Antibody edits against a Neisseria GntR family regulator

The target was a GntR family transcriptional regulator from Neisseria, possibly a single domain of it.

Target sequence: MKEFPDLEKRLIMLEVAVQDLEDRSLADSFVLSWLLQRITRQEPTSIEQVRSFLQAQAKTFEPDSVQREHLESLLELVESAQELA

Starting Fv, with heavy chain (HC) and light chain (LC) each numbered sequentially: VH: EVQLQESGPSLVKPSQTLSLTCSVTGDSSFFHFWSWIRKFPGNKLEYMGYIFLFVFTAYHPSLKSRISITRDTSKNQYYLQLNSVTTEDTATYYCARLSKGYWGQGTSVTVSS VL: DIVLTQSPATLSVTPGDSVSLSCRASQSQSKRPHWYQQKSHESPRLLIKYSDTVDSGIPSRFSGSGSGTDFTLSINSVETEDFGMYFCQQSHRKPRTFGGGTKLEIK

A model of the two together, with the target as the first chain:
Amino acid sequence: MKEFPDLEKRLIMLEVAVQDLEDRSLADSFVLSWLLQRITRQEPTSIEQVRSFLQAQAKTFEPDSVQREHLESLLELVESAQELA
Amino acid sequence: EVQLQESGPSLVKPSQTLSLTCSVTGDSSFFHFWSWIRKFPGNKLEYMGYIFLFVFTAYHPSLKSRISITRDTSKNQYYLQLNSVTTEDTATYYCARLSKGYWGQGTSVTVSS
Amino acid sequence: DIVLTQSPATLSVTPGDSVSLSCRASQSQSKRPHWYQQKSHESPRLLIKYSDTVDSGIPSRFSGSGSGTDFTLSINSVETEDFGMYFCQQSHRKPRTFGGGTKLEIK
């Protein structure tokens, strides 16, 4: 088994996979932003329920966990959608 | 740990363009408001604007005609351009990541002939 | 623009005192404002999000309350490290704005 040539190939494959996941996450974020903007315009009381839900879910994870950090970053997406609406 | 650092000139002449760079370490996420805020003499803070998801910008209406905020993800940097400065643009400029409360140290800019 | 009026402009206290800082918005704030602290020669620090949610790592002596147009930051038993400027900040309507600040200083 070729460790060093295989390691370089595996690193390149992982970098491509990470980029692919980031591209997909970005695309999902544009859809979420659009939906949240629509909610803000059409059901403005519902946007506070979304915020409260995200805050509550984030608190179920440890303060430094990736899950909590990401749920808190989704609160920023809600705020951005309110700015754009 | 996320760190933000402003860099740029400390002195700019009236009518010139103020250009500042925010260098970010420890976070390259596009999910944050990458913001610029300034503090005038007398401790008044003004939120200047942000960039979010590489393409969504929002600017203070009084600055909208002369401000630009851009991002370079390859360098993990964000930029402020403020055109046609006057002495009233003299302030300490901060880059910041909102909602997590991370701010740069601030850079003092004086607009003077 | 939404104006945030903070009062008092300066508050002189002895360590150990309990204090309240006011932020009044010119319009009702369904998206409730945030509170920042800025000590001398330091960058601002987020204390409280959405009027009443204390940020991670902030001492329990800090709390916030309020809805509509009237918001309060409370500090129970001020410590020497708490002296500095306090700002409220709203994102309910464009443009985002800060209050004029309250200076907390030693008596």
């Amino acid at each position: 088994m070729k460790e060093f040539p295989d390691l370089e190939k595996r690193l390149i494959m992982l970098e491509v996979a990470v980029q692919d996941l980031e591209d997909r996450s970005l695309a999902d974020s544009f859809v979420l932003s659009w939906l949240l903007q629509r909610i803000t315009r059409q059901e403005p009381t519902s946007i506070e329920q979304v915020r409260s839900f995200l805050q509550a879910q984030a608190k179920t994870f440890e303060p430094d966990s990736v899950q909590r950090e990401h749920l808190e970053s989704l609160l920023e997406l809600v705020e951005s959608a309110q700015e754009l609406a | 740990e996320v760190q933000l650092q402003e860099s740029g000139p400390s002195l700019v002449k009236p009518s010139q363009t103020l250009s500042l760079t925010c260098s970010v370490t420890g976070d390259s996420s596009f999910f944050h408001f990458w913001s610029w805020i300034r503090k005038f003499p007398g401790n008044k803070l003004e939120y200047m604007g942000y960039i979010f998801l590489f393409v969504f910008t929002a600017y203070h209406p009084s600055l909208k005609s002369r401000i630009s905020i851009t991002r370079d993800t390859s360098k993990n940097q964000y930029y402020l351009q403020l055109n046609s400065v006057t002495t009233e643009d003299t302030a300490t400029y901060y880059c910041a990541r909102l909602s997590k409360g991370y701010w740069g140290q601030g850079t003092s800019v004086t607009v003077s002939s | 623009d939404i104006v945030l009026t903070q009062s008092p402009a300066t508050l002189s206290v002895t360590p150990g005192d309990s204090v309240s800082l006011s932020c009044r918005a010119s319009q009702s704030q369904s998206k409730r404002p945030h509170w920042y602290q800025q000590k001398s020669h330091e960058s601002p620090r987020l204390l409280i999000k959405y009027s009443d949610t204390v940020d991670s790592g902030i001492p329990s002596r800090f709390s916030g309350s309020g809805s509509g147009t009237d918001f309060t930051l409370s500090i129970n038993s001020v410590e020497t490290e708490d002296f500095g400027m306090y700002f409220c900040q709203q994102s309910h309507r464009k443009p985002r704005t800060f209050g004029g600040g309250t200076k907390l200083e030693i008596k």

All structures and binding effects described here were computed, and none was measured.

The first step was HC F52G, and it reduced predicted binding. The phenylalanine, in CDR-H2, had rested against E76, L77 and S80 on a target helix. Glycine has no side chain to cover that surface, which probably explains why the model could no longer place the antibody reliably. The starting design remained the baseline.

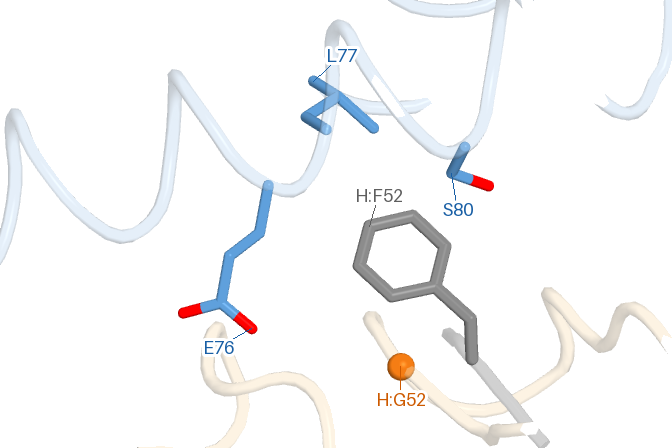
HC F52G beside target E76, L77 and S80, with the old side chain in gray, the new residue in orange and the target in blue. Here and below, any dashes link polar atoms that lie close in one sampled model; only those that persist from model to model count as bonds in the text.

HC L53N and HC V55R were made together, and the pair ranked lower. In CDR-H2, the leucine had touched target L26, S29 and F30, and the valine had also met F30. No dependable pose emerged. Polar and charged groups plausibly suited this largely hydrophobic patch poorly, although the two effects could not be separated. Neither edit was kept.

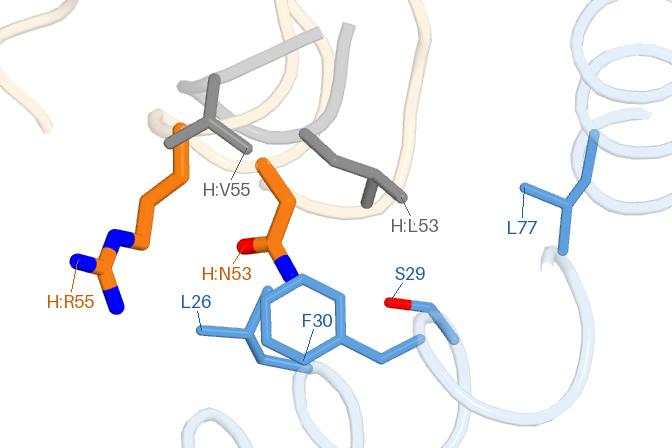
HC L53N and HC V55R near target L26, S29, F30 and L77.

With HC F33R, the antibody was less likely to bind, by the model, and the edit was dropped. This CDR-H1 phenylalanine had lain against target E76, E79 and S80, its backbone hydrogen bonded to E76. Arginine might seem a natural partner for the glutamates, but the variant's pose was uncertain, and the contacts did not explain the result.

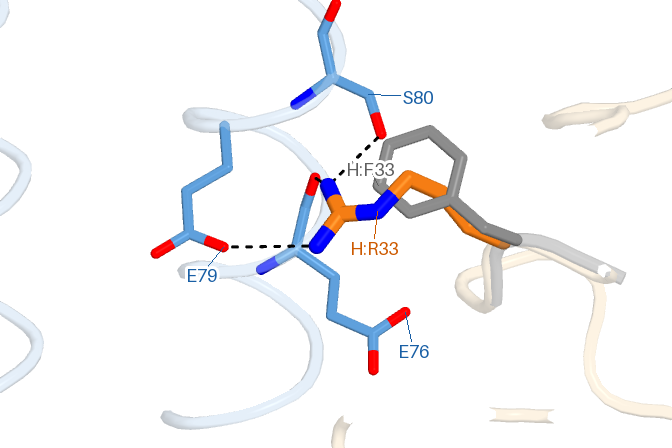
HC F33R with target E76, E79 and S80.

The predicted effect of HC L98R, in CDR-H3, was negative. The leucine had made no consistent contact with the target, and the arginine variant gave no trustworthy complex to inspect. The charge may have disturbed the loop or the packing within the antibody. Leucine stayed.

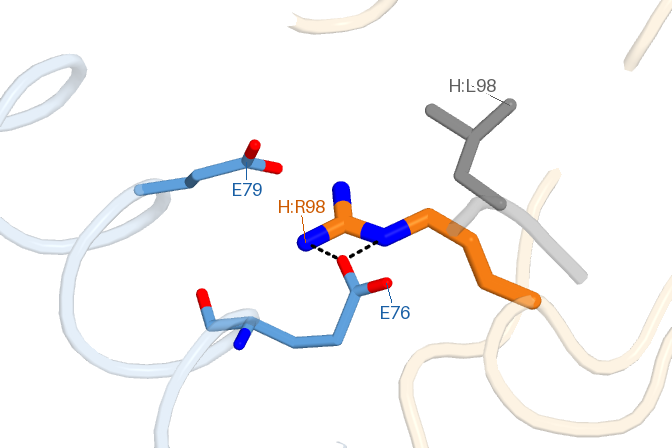
HC L98R in relation to target E76 and E79.

HC F31R improved predicted binding. The CDR-H1 phenylalanine had sat against target S29, H70 and S73, all polar residues. Arginine formed hydrogen bonds to these and to S25, while also leaning on S29 and L77. Elsewhere, LC K94 stopped packing against target E83. A long hydrogen bond donor appeared to use this polar surface better than an aromatic ring had, and the variant became the baseline.

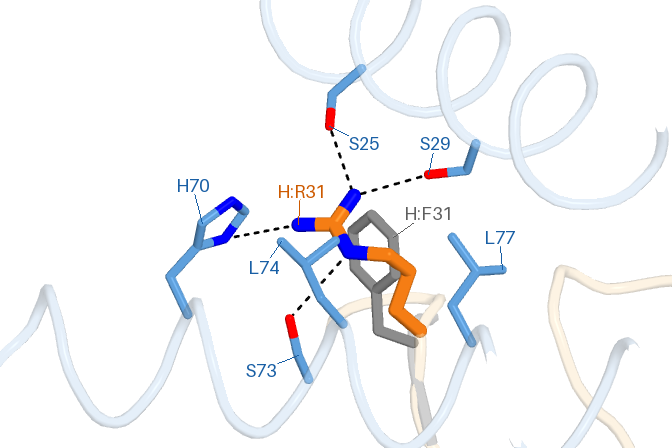
HC F31R among target S25, S29, H70, S73 and L77.

The next step paired HC F33N with HC S99K and left predicted binding essentially unchanged. Asparagine preserved the ring's contact and the backbone bond with target E76, and added a hydrogen bond to S80. In CDR-H3, lysine gave up the serine's hydrogen bond to E76 but formed a salt bridge with E79. LC Y50 gained contacts with target Q55, L75 and E79, whereas LC R96 lost its bridge to E79 and HC R31 its bond to H70. Gains and losses seemed to cancel, and the baseline stood.

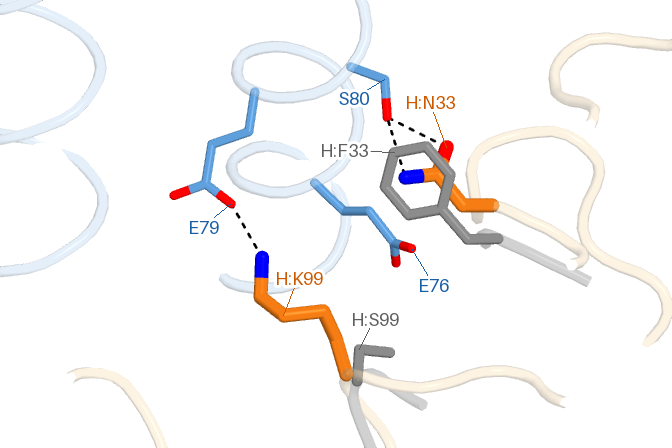
HC F33N and HC S99K facing target E76, E79 and S80.

Predicted affinity fell with HC L53G. In the baseline, the leucine had nestled against target S29 and F30, and without it the binding position was poorly defined. As with the earlier asparagine variant, lost hydrophobic contact was a reasonable explanation, though glycine could also have loosened the loop. The edit was discarded.

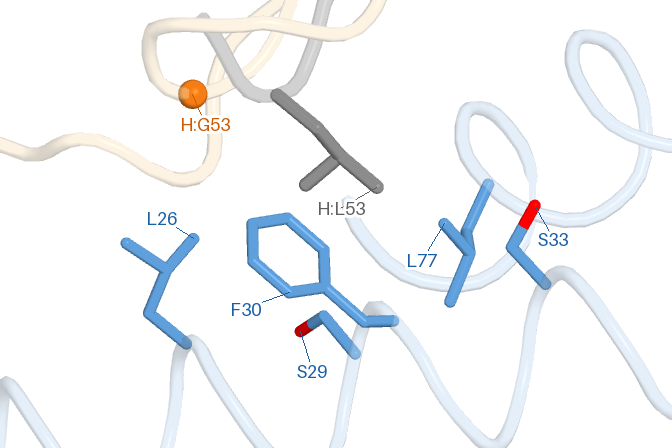
HC L53G near target L26, S29, F30 and S33.

LC R96A ranked far lower. From CDR-L3, the arginine had formed salt bridges with target E79 and E83, which lie a helical turn apart. Alanine has neither the reach nor the charge to replace them, and no reliable complex was predicted. The arginine, apparently an important anchor, was retained.

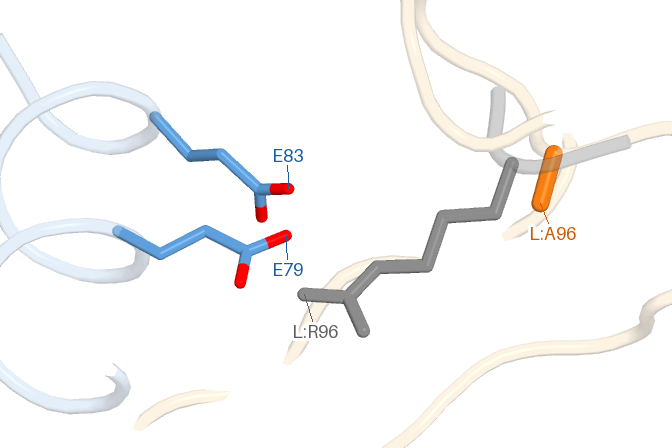
LC R96A opposite target E79 and E83.

For HC V55L, the predicted effect was negative. Valine had touched the ring of target F30, while the leucine variant had no settled pose. Because leucine is also hydrophobic, its extra length or different branching may have fitted badly. The baseline kept valine.

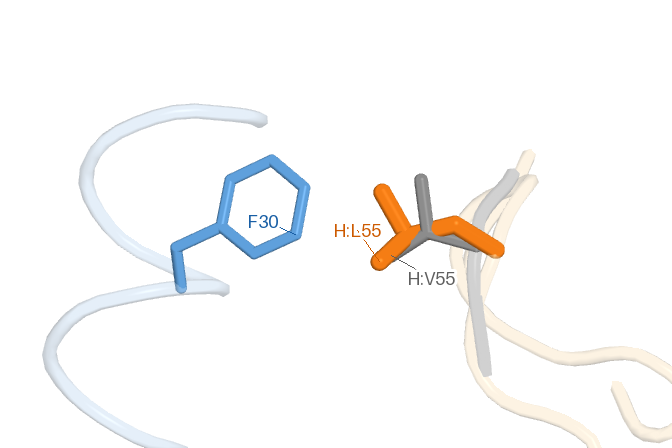
HC V55L next to target F30.

HC F30L, in CDR-H1, lowered predicted affinity and was not adopted. Phenylalanine had spanned target S25 and L26, but leucine reached only L26. Although HC F54 gained contact with target F30, HC R31 lost its hydrogen bond to S25 and LC R96 its salt bridge to E79. The broader ring may have helped hold its neighbours in position.

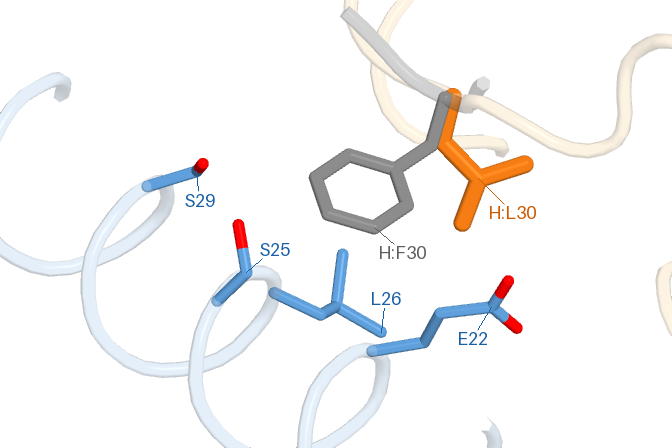
HC F30L with target E22, S25, L26 and S29.

HC F33R was tried again, now with HC R31 present, and predicted affinity rose. In place of the ring's packing on target E76, E79 and S80, arginine made salt bridges with E76, E79 and E83. HC R31 traded its bonds to target S29, H70 and S73 for a salt bridge with E22. HC Y50 gained a hydrogen bond to S80, and LC Y50 met Q55. The positive charge evidently suited the row of glutamates, but since the same edit had ranked lower alongside HC F31, its benefit seemed to depend on the nearby arginine. This variant became the baseline.

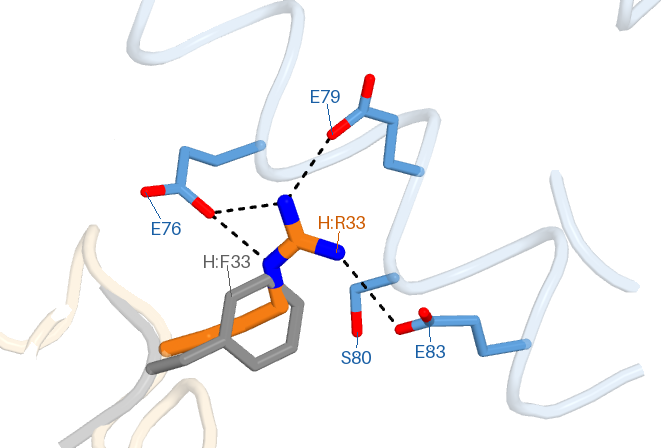
HC F33R beside target E76, E79, S80 and E83.

HC F52Q made binding less likely, by the model. Phenylalanine had covered target L77 and S80, and glutamine still touched L77 while hydrogen bonding to S80. However, HC R31 lost its salt bridge to E22, and HC R33 lost those to E76 and E83. New hydrogen bonds from HC H32 to S73 and between HC R33 and E76 apparently did not compensate. The ring, which may have supported the surrounding charge pairs, was kept.

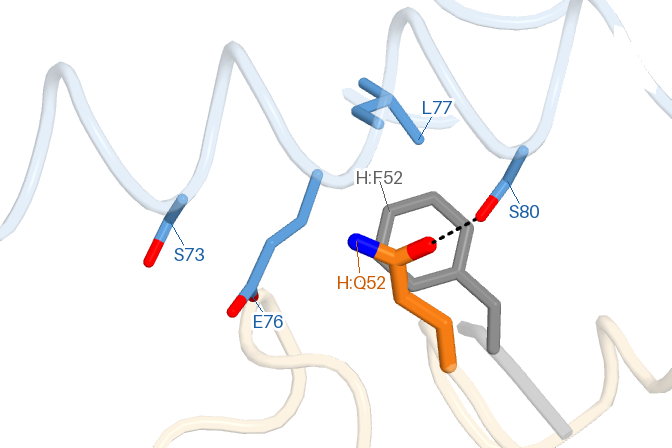
HC F52Q near target S73, E76, L77 and S80.

Combining HC R31F with HC L53M greatly reduced predicted binding. The arginine had paired with target E22 and hydrogen bonded to S25, while the leucine had contacted L26, S29 and F30. The new complex could not be modelled with confidence. This step recreated the F31 and R33 combination that had ranked lower before, but methionine could also have contributed. Both edits were set aside.

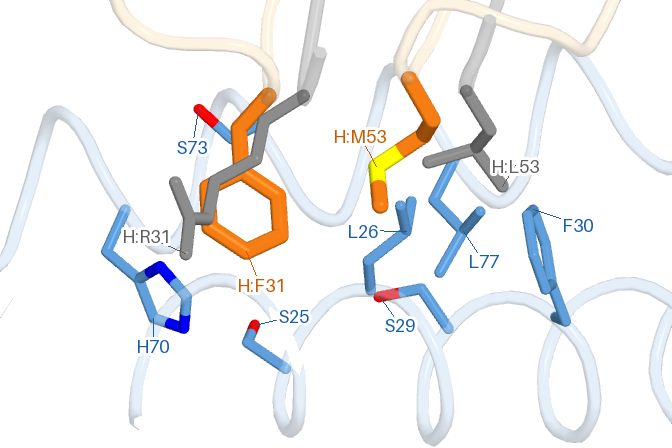
HC R31F and HC L53M with target S25, L26, S29, F30, H70 and S73.

LC K31W together with LC Y50H ranked much lower, and the baseline held. The CDR-L1 lysine had lain against target R51 and E79, forming a salt bridge with the latter. The CDR-L2 tyrosine had touched Q55 and hydrogen bonded to E79. No secure pose remained. Tryptophan removed a charge and histidine shortened the reach, so weaker engagement of E79 was a plausible cause, though neither edit was tested alone.

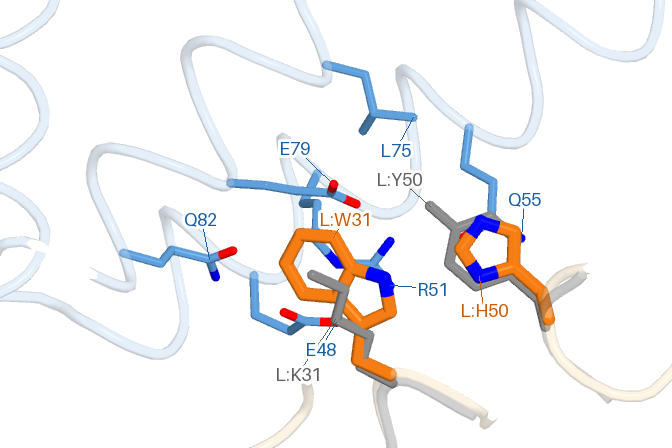
LC K31W and LC Y50H, laid onto the earlier design's pose, near target R51, Q55, L75 and E79.

HC F30L was repeated on the baseline carrying both CDR-H1 arginines, and its predicted effect was negative. Leucine again held target L26 but missed S25. HC R33 gained hydrogen bonds to E76 and S80, and HC F54 reached target F30. Against this, HC L53 and HC F54 both lost L26, and HC Y50 lost its bond to S80. The smaller side chain seemed to unsettle nearby contacts in both backgrounds, and phenylalanine stayed.

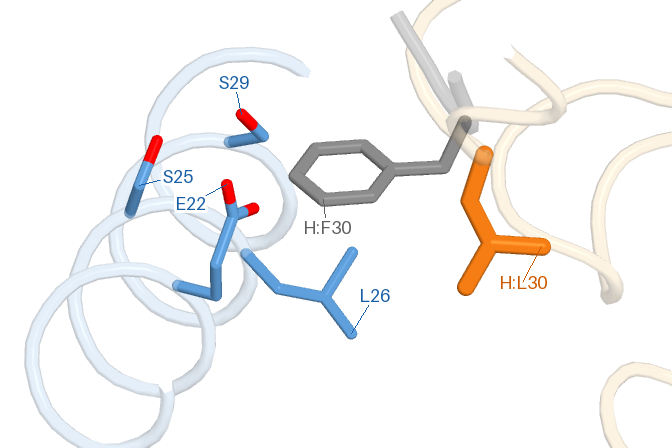
The repeated HC F30L edit beside target E22, S25, L26 and S29.

With HC A58V and HC S99Q, the design was more likely to bind, by the model. In CDR-H2, alanine had only grazed target L84, whereas valine made firm contact. Glutamine rested against target E76 in place of the serine's hydrogen bond. E76 also gained a salt bridge from HC R97 and a backbone hydrogen bond from HC R33. Fuller hydrophobic packing, better pairing around E76, or both could have been responsible. The two edits entered the baseline together.

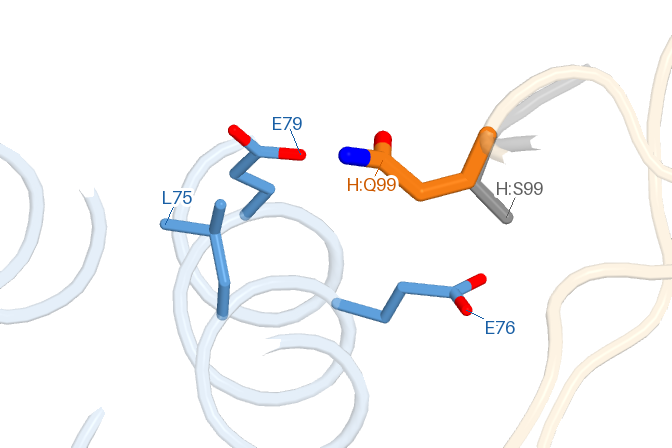
HC S99Q near target L75, E76 and E79.

LC T53E, in CDR-L2, raised predicted affinity and was carried forward. Threonine had touched and hydrogen bonded to target K59. Glutamate kept the packing, lost the hydrogen bond and formed a salt bridge with R68, while LC K94 regained its packing on target E83. A negative charge probably helped because this part of an otherwise acidic surface is basic.

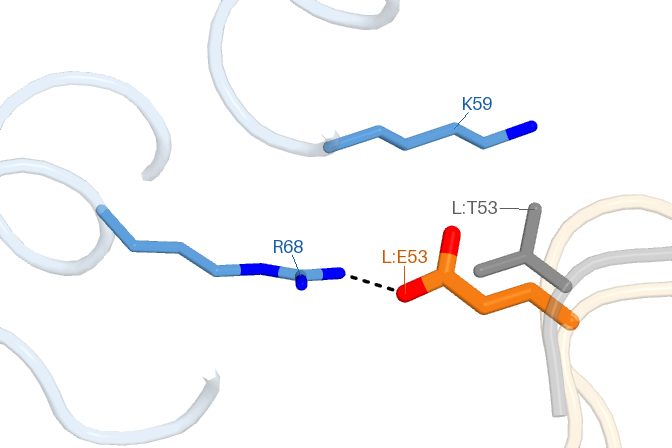
LC T53E with target K59 and R68.

HC F52L reduced predicted binding. Phenylalanine had extended over target E76, L77 and S80, while leucine met only L77. HC F30 gained contact with E22 and HC L53 with L77, but HC R33 lost its salt bridge to E83. Taken with the glycine and glutamine results, this suggested that the site called for the breadth of the ring as well as its hydrophobicity. The edit was not kept.

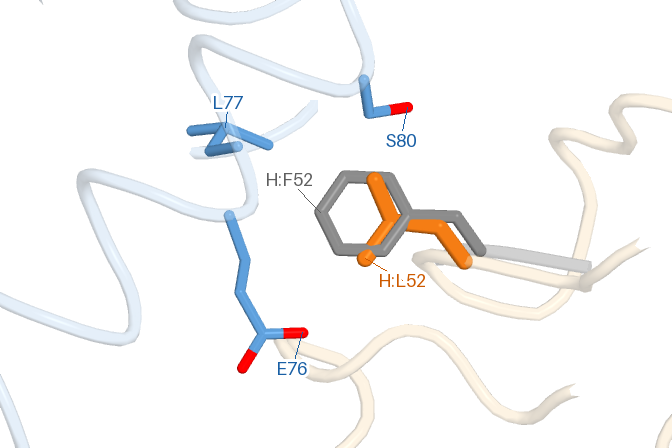
HC F52L against target E76, L77 and S80.

The best design overall carried HC F31R, HC F33R, HC A58V, HC S99Q and LC T53E. It ranked far higher than the start in predicted binding, and its modelled interface was moderately confident.

Final design: VH: EVQLQESGPSLVKPSQTLSLTCSVTGDSSFRHRWSWIRKFPGNKLEYMGYIFLFVFTVYHPSLKSRISITRDTSKNQYYLQLNSVTTEDTATYYCARLQKGYWGQGTSVTVSS VL: DIVLTQSPATLSVTPGDSVSLSCRASQSQSKRPHWYQQKSHESPRLLIKYSDEVDSGIPSRFSGSGSGTDFTLSINSVETEDFGMYFCQQSHRKPRTFGGGTKLEIK

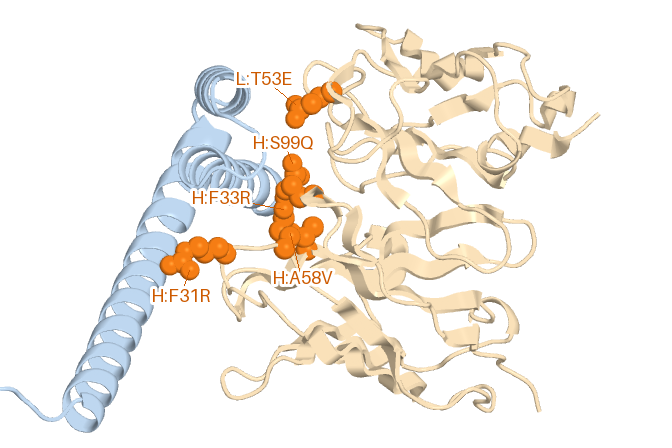
The final complex, with the target in pale blue, the binder in pale orange and the side chains that differ from the start as orange spheres.

The predictions favored positive side chains facing the target's glutamates. HC R33 paired with target E76, E79 and E83, supported by LC R96 at E83, LC K31 at E79 and HC R97 at E76. HC K100 and LC K49 met target E72. HC R31 reached E22 and S25, and the arginine at HC 33 was favored only in its company. Near target K59 and R68, the preference switched to an acidic residue, LC E53.

Beside these charges, the model favored closely fitted hydrophobic side chains: aromatic rings at HC 30 over target S25 and L26 and at HC 52 over L77 and S80, with HC L53 and HC V55 against target F30. HC F54 and HC F56 extended this cover but were never varied, and HC V58 at target L84 was tested only with HC Q99. The predictions argued against shrinking those rings, removing the side chain at HC 53, enlarging HC 55, making the hydrophobic contacts polar, removing the charge of LC R96, or adding arginine at HC 98, where the original residue had no steady target partner.